Biochemist: A lone methionine sits midway along the helical, alanine-rich site on our target, a phasin domain-containing protein from Hypericibacter.

The target sequence is: MAQLTDPILPDLEKALKRHGSDVAELGRVAQRVTEMVSEAGLSALDACLALAETGTPALAASKRIADDLTTRAATIEREVGRAILTAKPV

The starting design, a 77-residue minibinder, is: MSARERLERAARAIRRAIRLLREAARYAEELYRAYEGSDSPSGRRIRRIAREMIESLEEWIPALQDILEEVEEEIRR

The predicted pose of the binder on its target:
Amino acid sequence: MAQLTDPILPDLEKALKRHGSDVAELGRVAQRVTEMVSEAGLSALDACLALAETGTPALAASKRIADDLTTRAATIEREVGRAILTAKPV
Amino acid sequence: MSARERLERAARAIRRAIRLLREAARYAEELYRAYEGSDSPSGRRIRRIAREMIESLEEWIPALQDILEEVEEEIRR
């Protein structure tokens, strides 16, 4: 073990850190994207509330986008969570 | 609140949503570019997820711009 060569041990440590860094970077970006998409969904819902009782056809389109934003934000969150779990447990 | 005020509030809310999604797209594009040359399994997974984020955001932004245009047209009436 002591003669397993020093160059191999540093390379293994670097590979393990790079794998963890990739997952952490993905987690950070995905969390930020999810937060912005969720806030955009809330803004679209605010638009729906403002459009209520105006009689405008834009209400239906606004509702579809708000629902889609909410649904896809949840999907992104699950996909990133799955990626983190498969990379992290060791 | 008047009909005009409701339409103007909706327009501001939609503009805010578009601004948020454009910022999110910038983050996703930066992630994609950071891992563009990676051949590792984790790098490929990151690029795929970033690409899927970008594609969704590029669908949502024009859809919201269309809605905004419709609301602004109603304000002008």
């Amino acid at each position: 073990m002591a003669q397993l060569t020093d160059p191999i041990l540093p390379d293994l440590e670097k590979a393990l850190k790079r794998h963890g860094s990739d997952v952490a970077e993905l987690g950070r970006v995905a969390q930020r994207v999810t937060e912005m998409v969720s806030e955009a969904g809330l803004s679209a819902l605010d638009a729906c509330l403002a459009l209520a009782e105006t009689g405008t056809p834009a209400l239906a389109a606004s509702k579809r986008i708000a629902d889609d934003l909410t649904t896809r934000a949840a999907t992104i969150e699950r996909e990133v969570g799955r990626a983190i779990l498969t990379a992290k447990p060791v | 609140m008047s009909a005009r005020e409701r339409l103007e509030r909706a327009a501001r809310a939609i503009r805010r949503a578009i601004r948020l999604l454009r910022e999110a797209a910038r983050y996703a594009e930066e992630l994609y570019r950071a891992y563009e040359g990676s051949d590792s399994p984790s790098g490929r997974r990151i690029r795929r997820i970033a690409r899927e984020m970008i594609e969704s955001l590029e669908e949502w932004i024009p859809a919201l711009q269309d809605i905004l245009e419709e609301v602004e047209e109603e304000i002008r009436r």

How should I read the outcomes?

Structural biologist: Every structure and outcome here is a computed picture of the interface, and none is an experimental measurement. Each step is compared with the parent, meaning the best design so far.

Biochemist: What does I67M do, in the binder's second helix?

Structural biologist: Predicted binding is much weaker, so I67 stays. Isoleucine rests against target A61 and I65, whereas with methionine the binder cannot be placed reliably. That patch may prefer a compact, branched side chain to a long, flexible one.

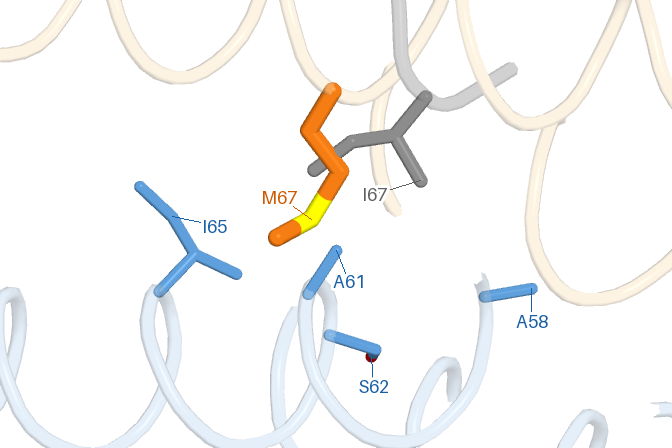
Binder substitution I67M, with the old side chain gray, the new one orange, and target A58, A61, S62 and I65 blue. Dashes in these pictures mark polar contacts in a single prediction; the text counts only contacts that most of the models share.

Biochemist: And L20Y, in the first helix?

Structural biologist: It scores above the parent and is carried forward. Tyrosine keeps leucine's contacts with target E39 and A40 and also reaches M36, that central methionine, whose side chain plausibly suits an aromatic ring. Elsewhere, binder R6 gains a hydrogen bond to the target's A50 backbone, and binder R16 a salt bridge with target D46.

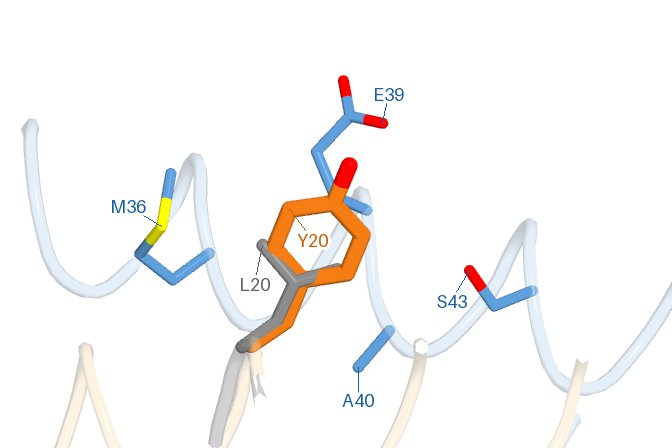
Binder substitution L20Y beside target M36, E39, A40 and S43.

Biochemist: What about L21S, next door?

Structural biologist: That scores far below the parent and is dropped. Leucine fits among target V37, A40 and L69, while serine only grazes A40. The binder shifts, making some new contacts but losing those of its R6 with target A50 and its A10 with target A47. A small polar group probably leaves this hydrophobic patch unfilled.

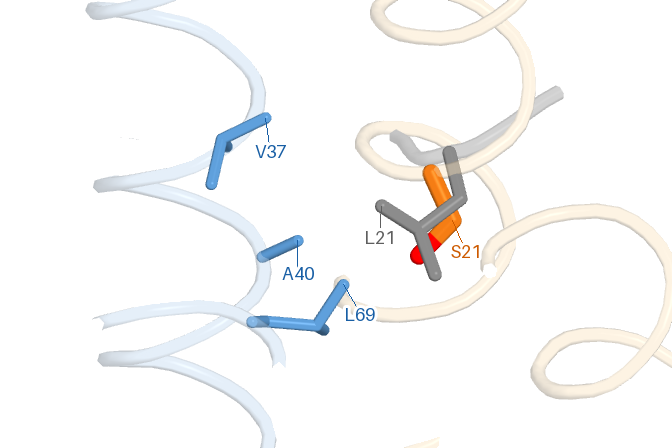
Binder substitution L21S with target V37, A40 and L69.

Biochemist: How does S42T fare, early in the second helix?

Structural biologist: Predicted binding is stronger, making this the new parent. Serine hydrogen-bonds to target D22; threonine instead bonds to target H19 and leans against it. Its extra methyl group may add packing and help orient the hydroxyl. Far away, binder E74 gains a hydrogen bond to target T56.

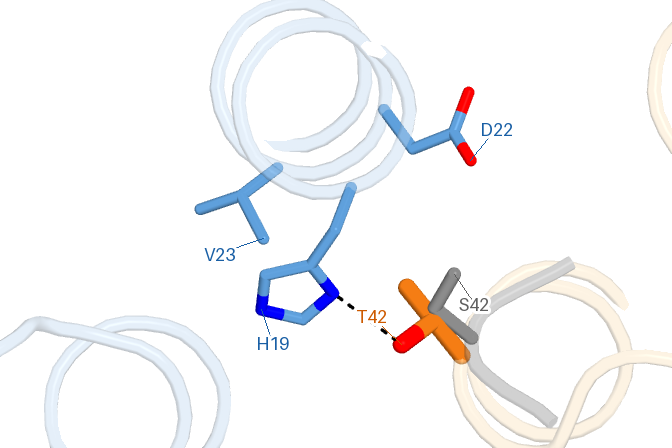
Binder substitution S42T near target H19, D22 and V23.

Biochemist: What happens with L31R, in the first helix?

Structural biologist: It falls far below the parent, so L31 remains. Leucine covers target V29, whereas arginine reaches target L26 and forms a salt bridge with D22. The binder moves, rearranging distant contacts: its R6 leaves target A50 and T54 for D46. The new charge pairs apparently cannot make up for losing the original fit.

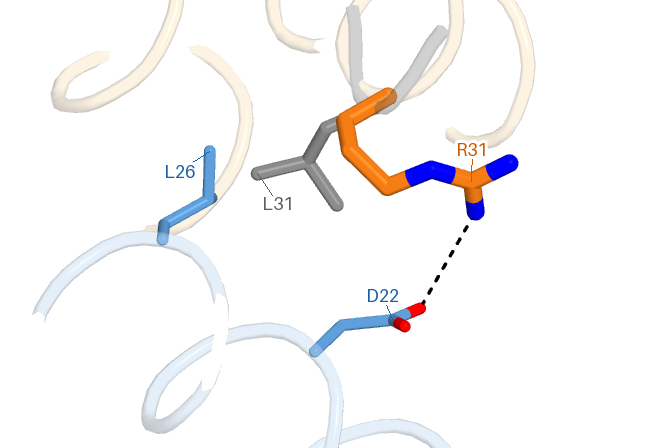
Binder substitution L31R with target D22 and L26, the old binder superimposed on the new pose.

Biochemist: And A24I, on the same helix?

Structural biologist: Predicted binding is far weaker, and alanine is kept. It lies against target V33 and M36, and with isoleucine no dependable arrangement emerges. The likely reason is that the helices approach too closely here for a branched side chain.

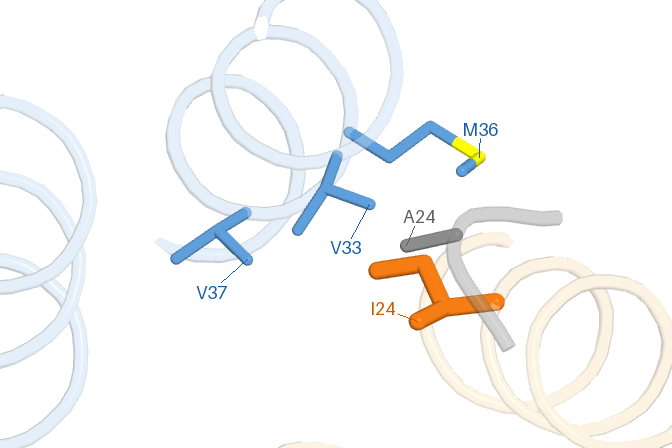
Binder substitution A24I with target V33, M36 and V37.

Biochemist: Back at binder position 42, what does T42W give?

Structural biologist: It scores about level with the parent, which keeps T42. Tryptophan gives up target H19 and spreads over V23, L26, A83 and A87. Binder M53 gains contact with target I76, while binder R6 loses its bond to the target's A50 backbone. Broad nonpolar contact seems to be an even trade for the hydrogen bonding.

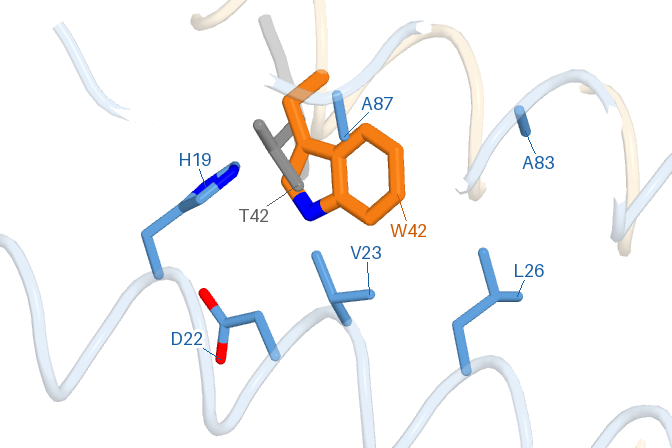
Binder substitution T42W among target H19, D22, V23, L26, A83 and A87.

Biochemist: What about Y20N, in the first helix?

Structural biologist: Predicted binding weakens, so tyrosine stays. Asparagine still meets target M36 and A40 but loses E39, and binder E74 loses its bond to target T56. Merely reaching M36 appears insufficient; the ring's broad surface probably matters.

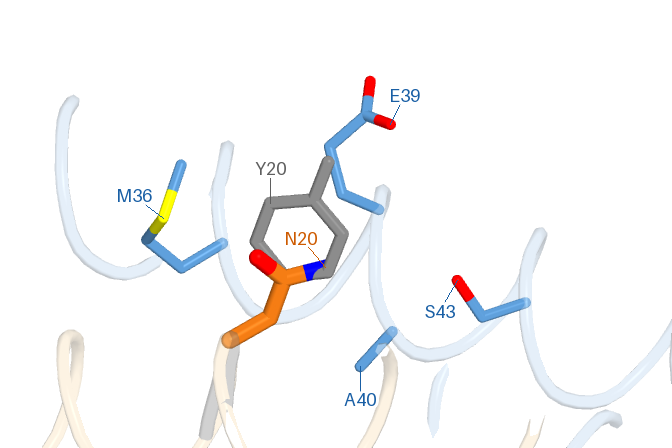
Binder substitution Y20N beside target M36, E39, A40 and S43.

Biochemist: How does L57M do, in the second helix?

Structural biologist: Predicted binding is essentially unchanged, and L57 is retained. Leucine only brushes target V37, while methionine settles against it. The cost of ordering a more flexible side chain may offset that closer contact.

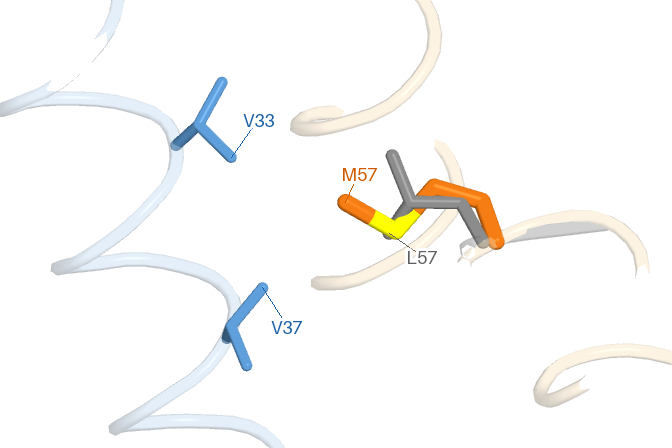
Binder substitution L57M with target V33 and V37.

Biochemist: And A13G, in the first helix?

Structural biologist: This step scores below the parent and is set aside. Alanine sits against target D46 and A47; glycine only skims S43, A44 and A47. Binder R6, A63 and E74 also lose interactions with target A50, I65 and T56, respectively. Removing the methyl group probably costs both packing and helix stability.

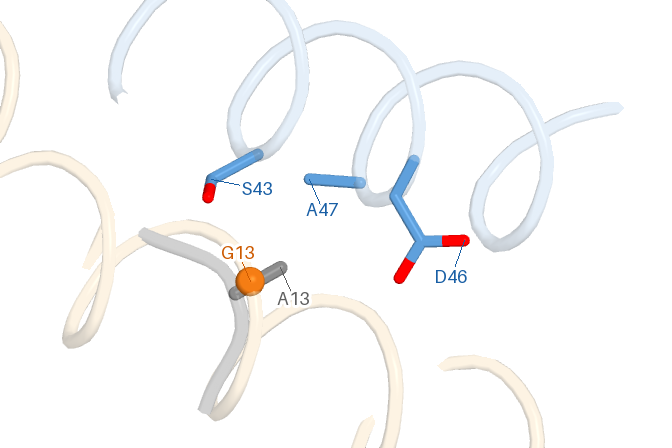
Binder substitution A13G near target S43, D46 and A47.

Biochemist: What comes of A17S/E74F, one substitution in each helix?

Structural biologist: Predicted binding is much weaker, and neither is kept. In the parent, binder A17 touches target A40 and binder E74 hydrogen-bonds to target T56. The variant has no trustworthy placement. Burying a hydroxyl could be costly, as could losing the glutamate's bond, but this step cannot separate them.

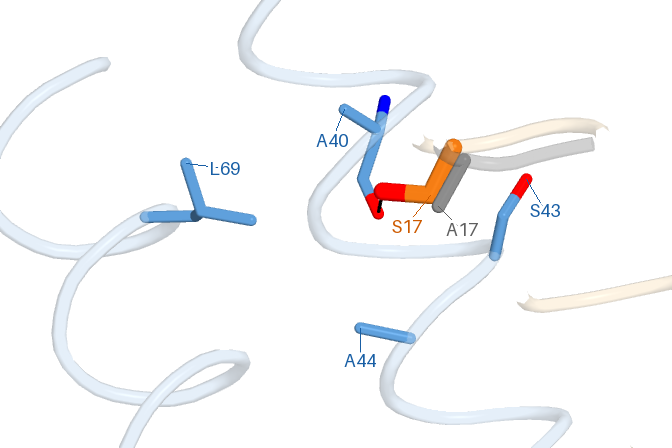
Binder substitution A17S with target A40, S43, A44 and L69.

Biochemist: And A3R/V71I, near the binder's two ends?

Structural biologist: The pair scores above the parent, and both go forward. Binder A3 has no consistent partner, whereas arginine lies along target T54 and hydrogen-bonds to its backbone. Binder V71 hardly reaches target L51 and A58, whereas the larger isoleucine packs against L51. Either or both may help secure this end of the interface.

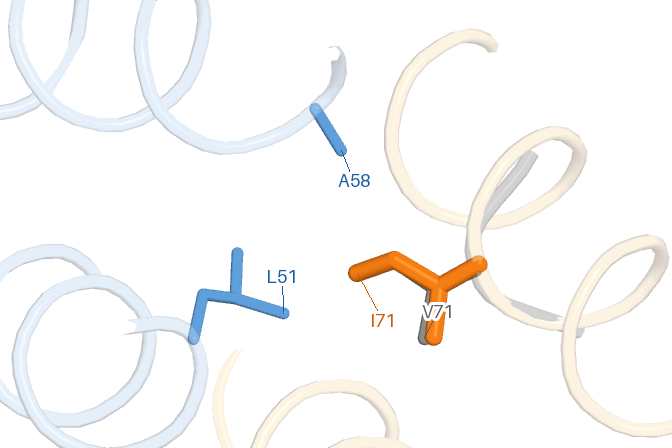
Binder substitution V71I beside target L51 and A58.

Biochemist: What does Y20F/E74D do?

Structural biologist: It scores about the same, so the parent stands. Phenylalanine preserves tyrosine's contacts with target M36, E39 and A40, while the shorter aspartate loses the hydrogen bond and nearly all contact with target T56. Neither the tyrosine hydroxyl nor that bond looks essential, although opposing effects could cancel.

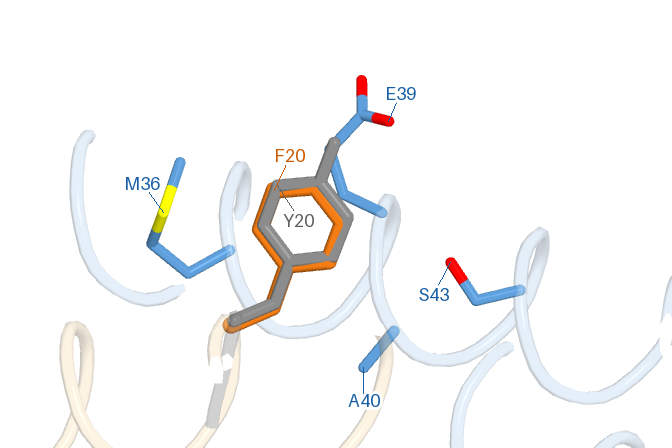
Binder substitution Y20F with target M36, E39, A40 and S43.

Biochemist: How about W60Q, midway along the second helix?

Structural biologist: Predicted binding strengthens, and Q60 joins the parent. Tryptophan contacts target V37, I65, L69 and R72 and hydrogen-bonds to D68; glutamine keeps only I65, L69 and R72. Elsewhere, binder P41 meets target V90, binder T42 bonds to the target's K88 backbone, and binder I67 picks up target I65, though binder M53 leaves target A30. The local losses don't explain the gain, but a slimmer side chain may let the helix seat better.

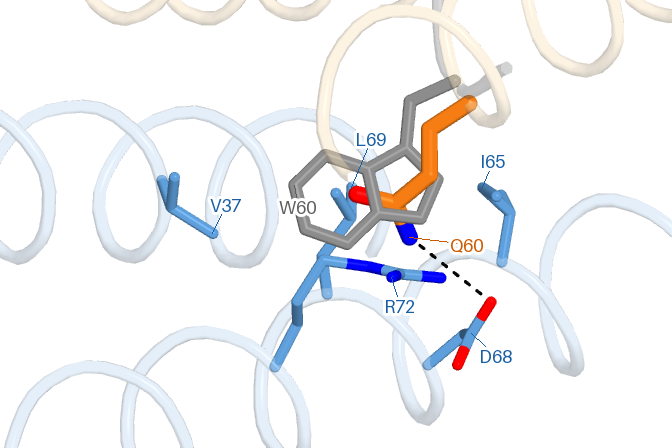
Binder substitution W60Q among target V37, I65, D68, L69 and R72.

Biochemist: What happens with R6E/A17L, both in the first helix?

Structural biologist: The pair scores far below the parent, and both are discarded. Binder R6 touches target T54 and hydrogen-bonds to the A50 backbone, while binder A17 sits against target A40; the variant has no convincing position on the target. Glutamate cannot donate that bond, and leucine may crowd a tight junction, but either could be responsible.

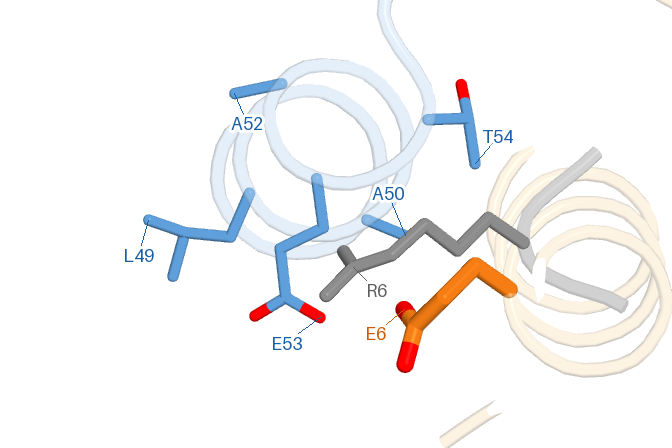
Binder substitution R6E near target L49, A50, A52, E53 and T54.

Biochemist: And Y35H, late in the first helix?

Structural biologist: There is no appreciable change in predicted binding, so Y35 stays. Both rings touch target D22, but histidine moves the hydrogen bond from D22 to target E25. Binder L31 and S56 gain interactions with target E25 and R72, while binder P41 and T42 lose theirs with target V90 and K88. These exchanges seem to balance.

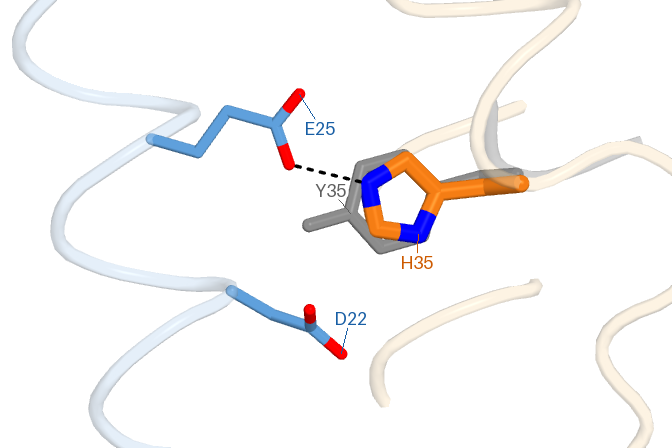
Binder substitution Y35H beside target D22 and E25.

Biochemist: Which design is best overall?

Structural biologist: The one carrying A3R/L20Y/S42T/W60Q/V71I. It scores far above the starting design, and its interface is predicted with confidence.

Its sequence is: MSRRERLERAARAIRRAIRYLREAARYAEELYRAYEGSDSPTGRRIRRIAREMIESLEEQIPALQDILEEIEEEIRR

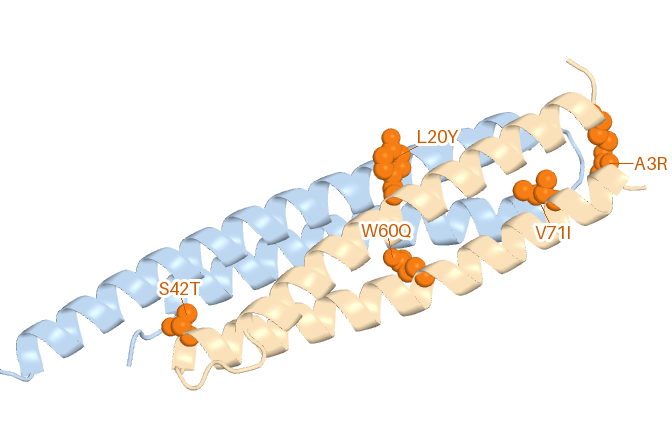
The whole final complex, with the target pale blue, the binder pale orange, and side chains that differ from the start as orange spheres.

Biochemist: So what does this target want from a binder?

Structural biologist: The predictions favor a closely fitted, largely nonpolar face: binder L21 against target V37, A40 and L69, binder L31 over target V29, and binder I67 against target A61 and I65. They also favor an aromatic ring at binder position 20, beside target M36, and alanine at binder positions 13, 24 and possibly 17, where the helices seem to run close.

Among the binder's other positions, 42 does better with threonine than serine and accepts tryptophan about equally, while 60 prefers glutamine to tryptophan. Arginine at 3 and isoleucine at 71 are favored as a pair, and 35 and 57 tolerate conservative changes.

The predictions argue against serine at 21, arginine at 31, asparagine at 20, methionine at 67, glycine at 13 and branched bulk at 24, as well as the A17S/E74F and R6E/A17L pairs. Matching the target's shape appears to count for more than simply adding size or a salt bridge.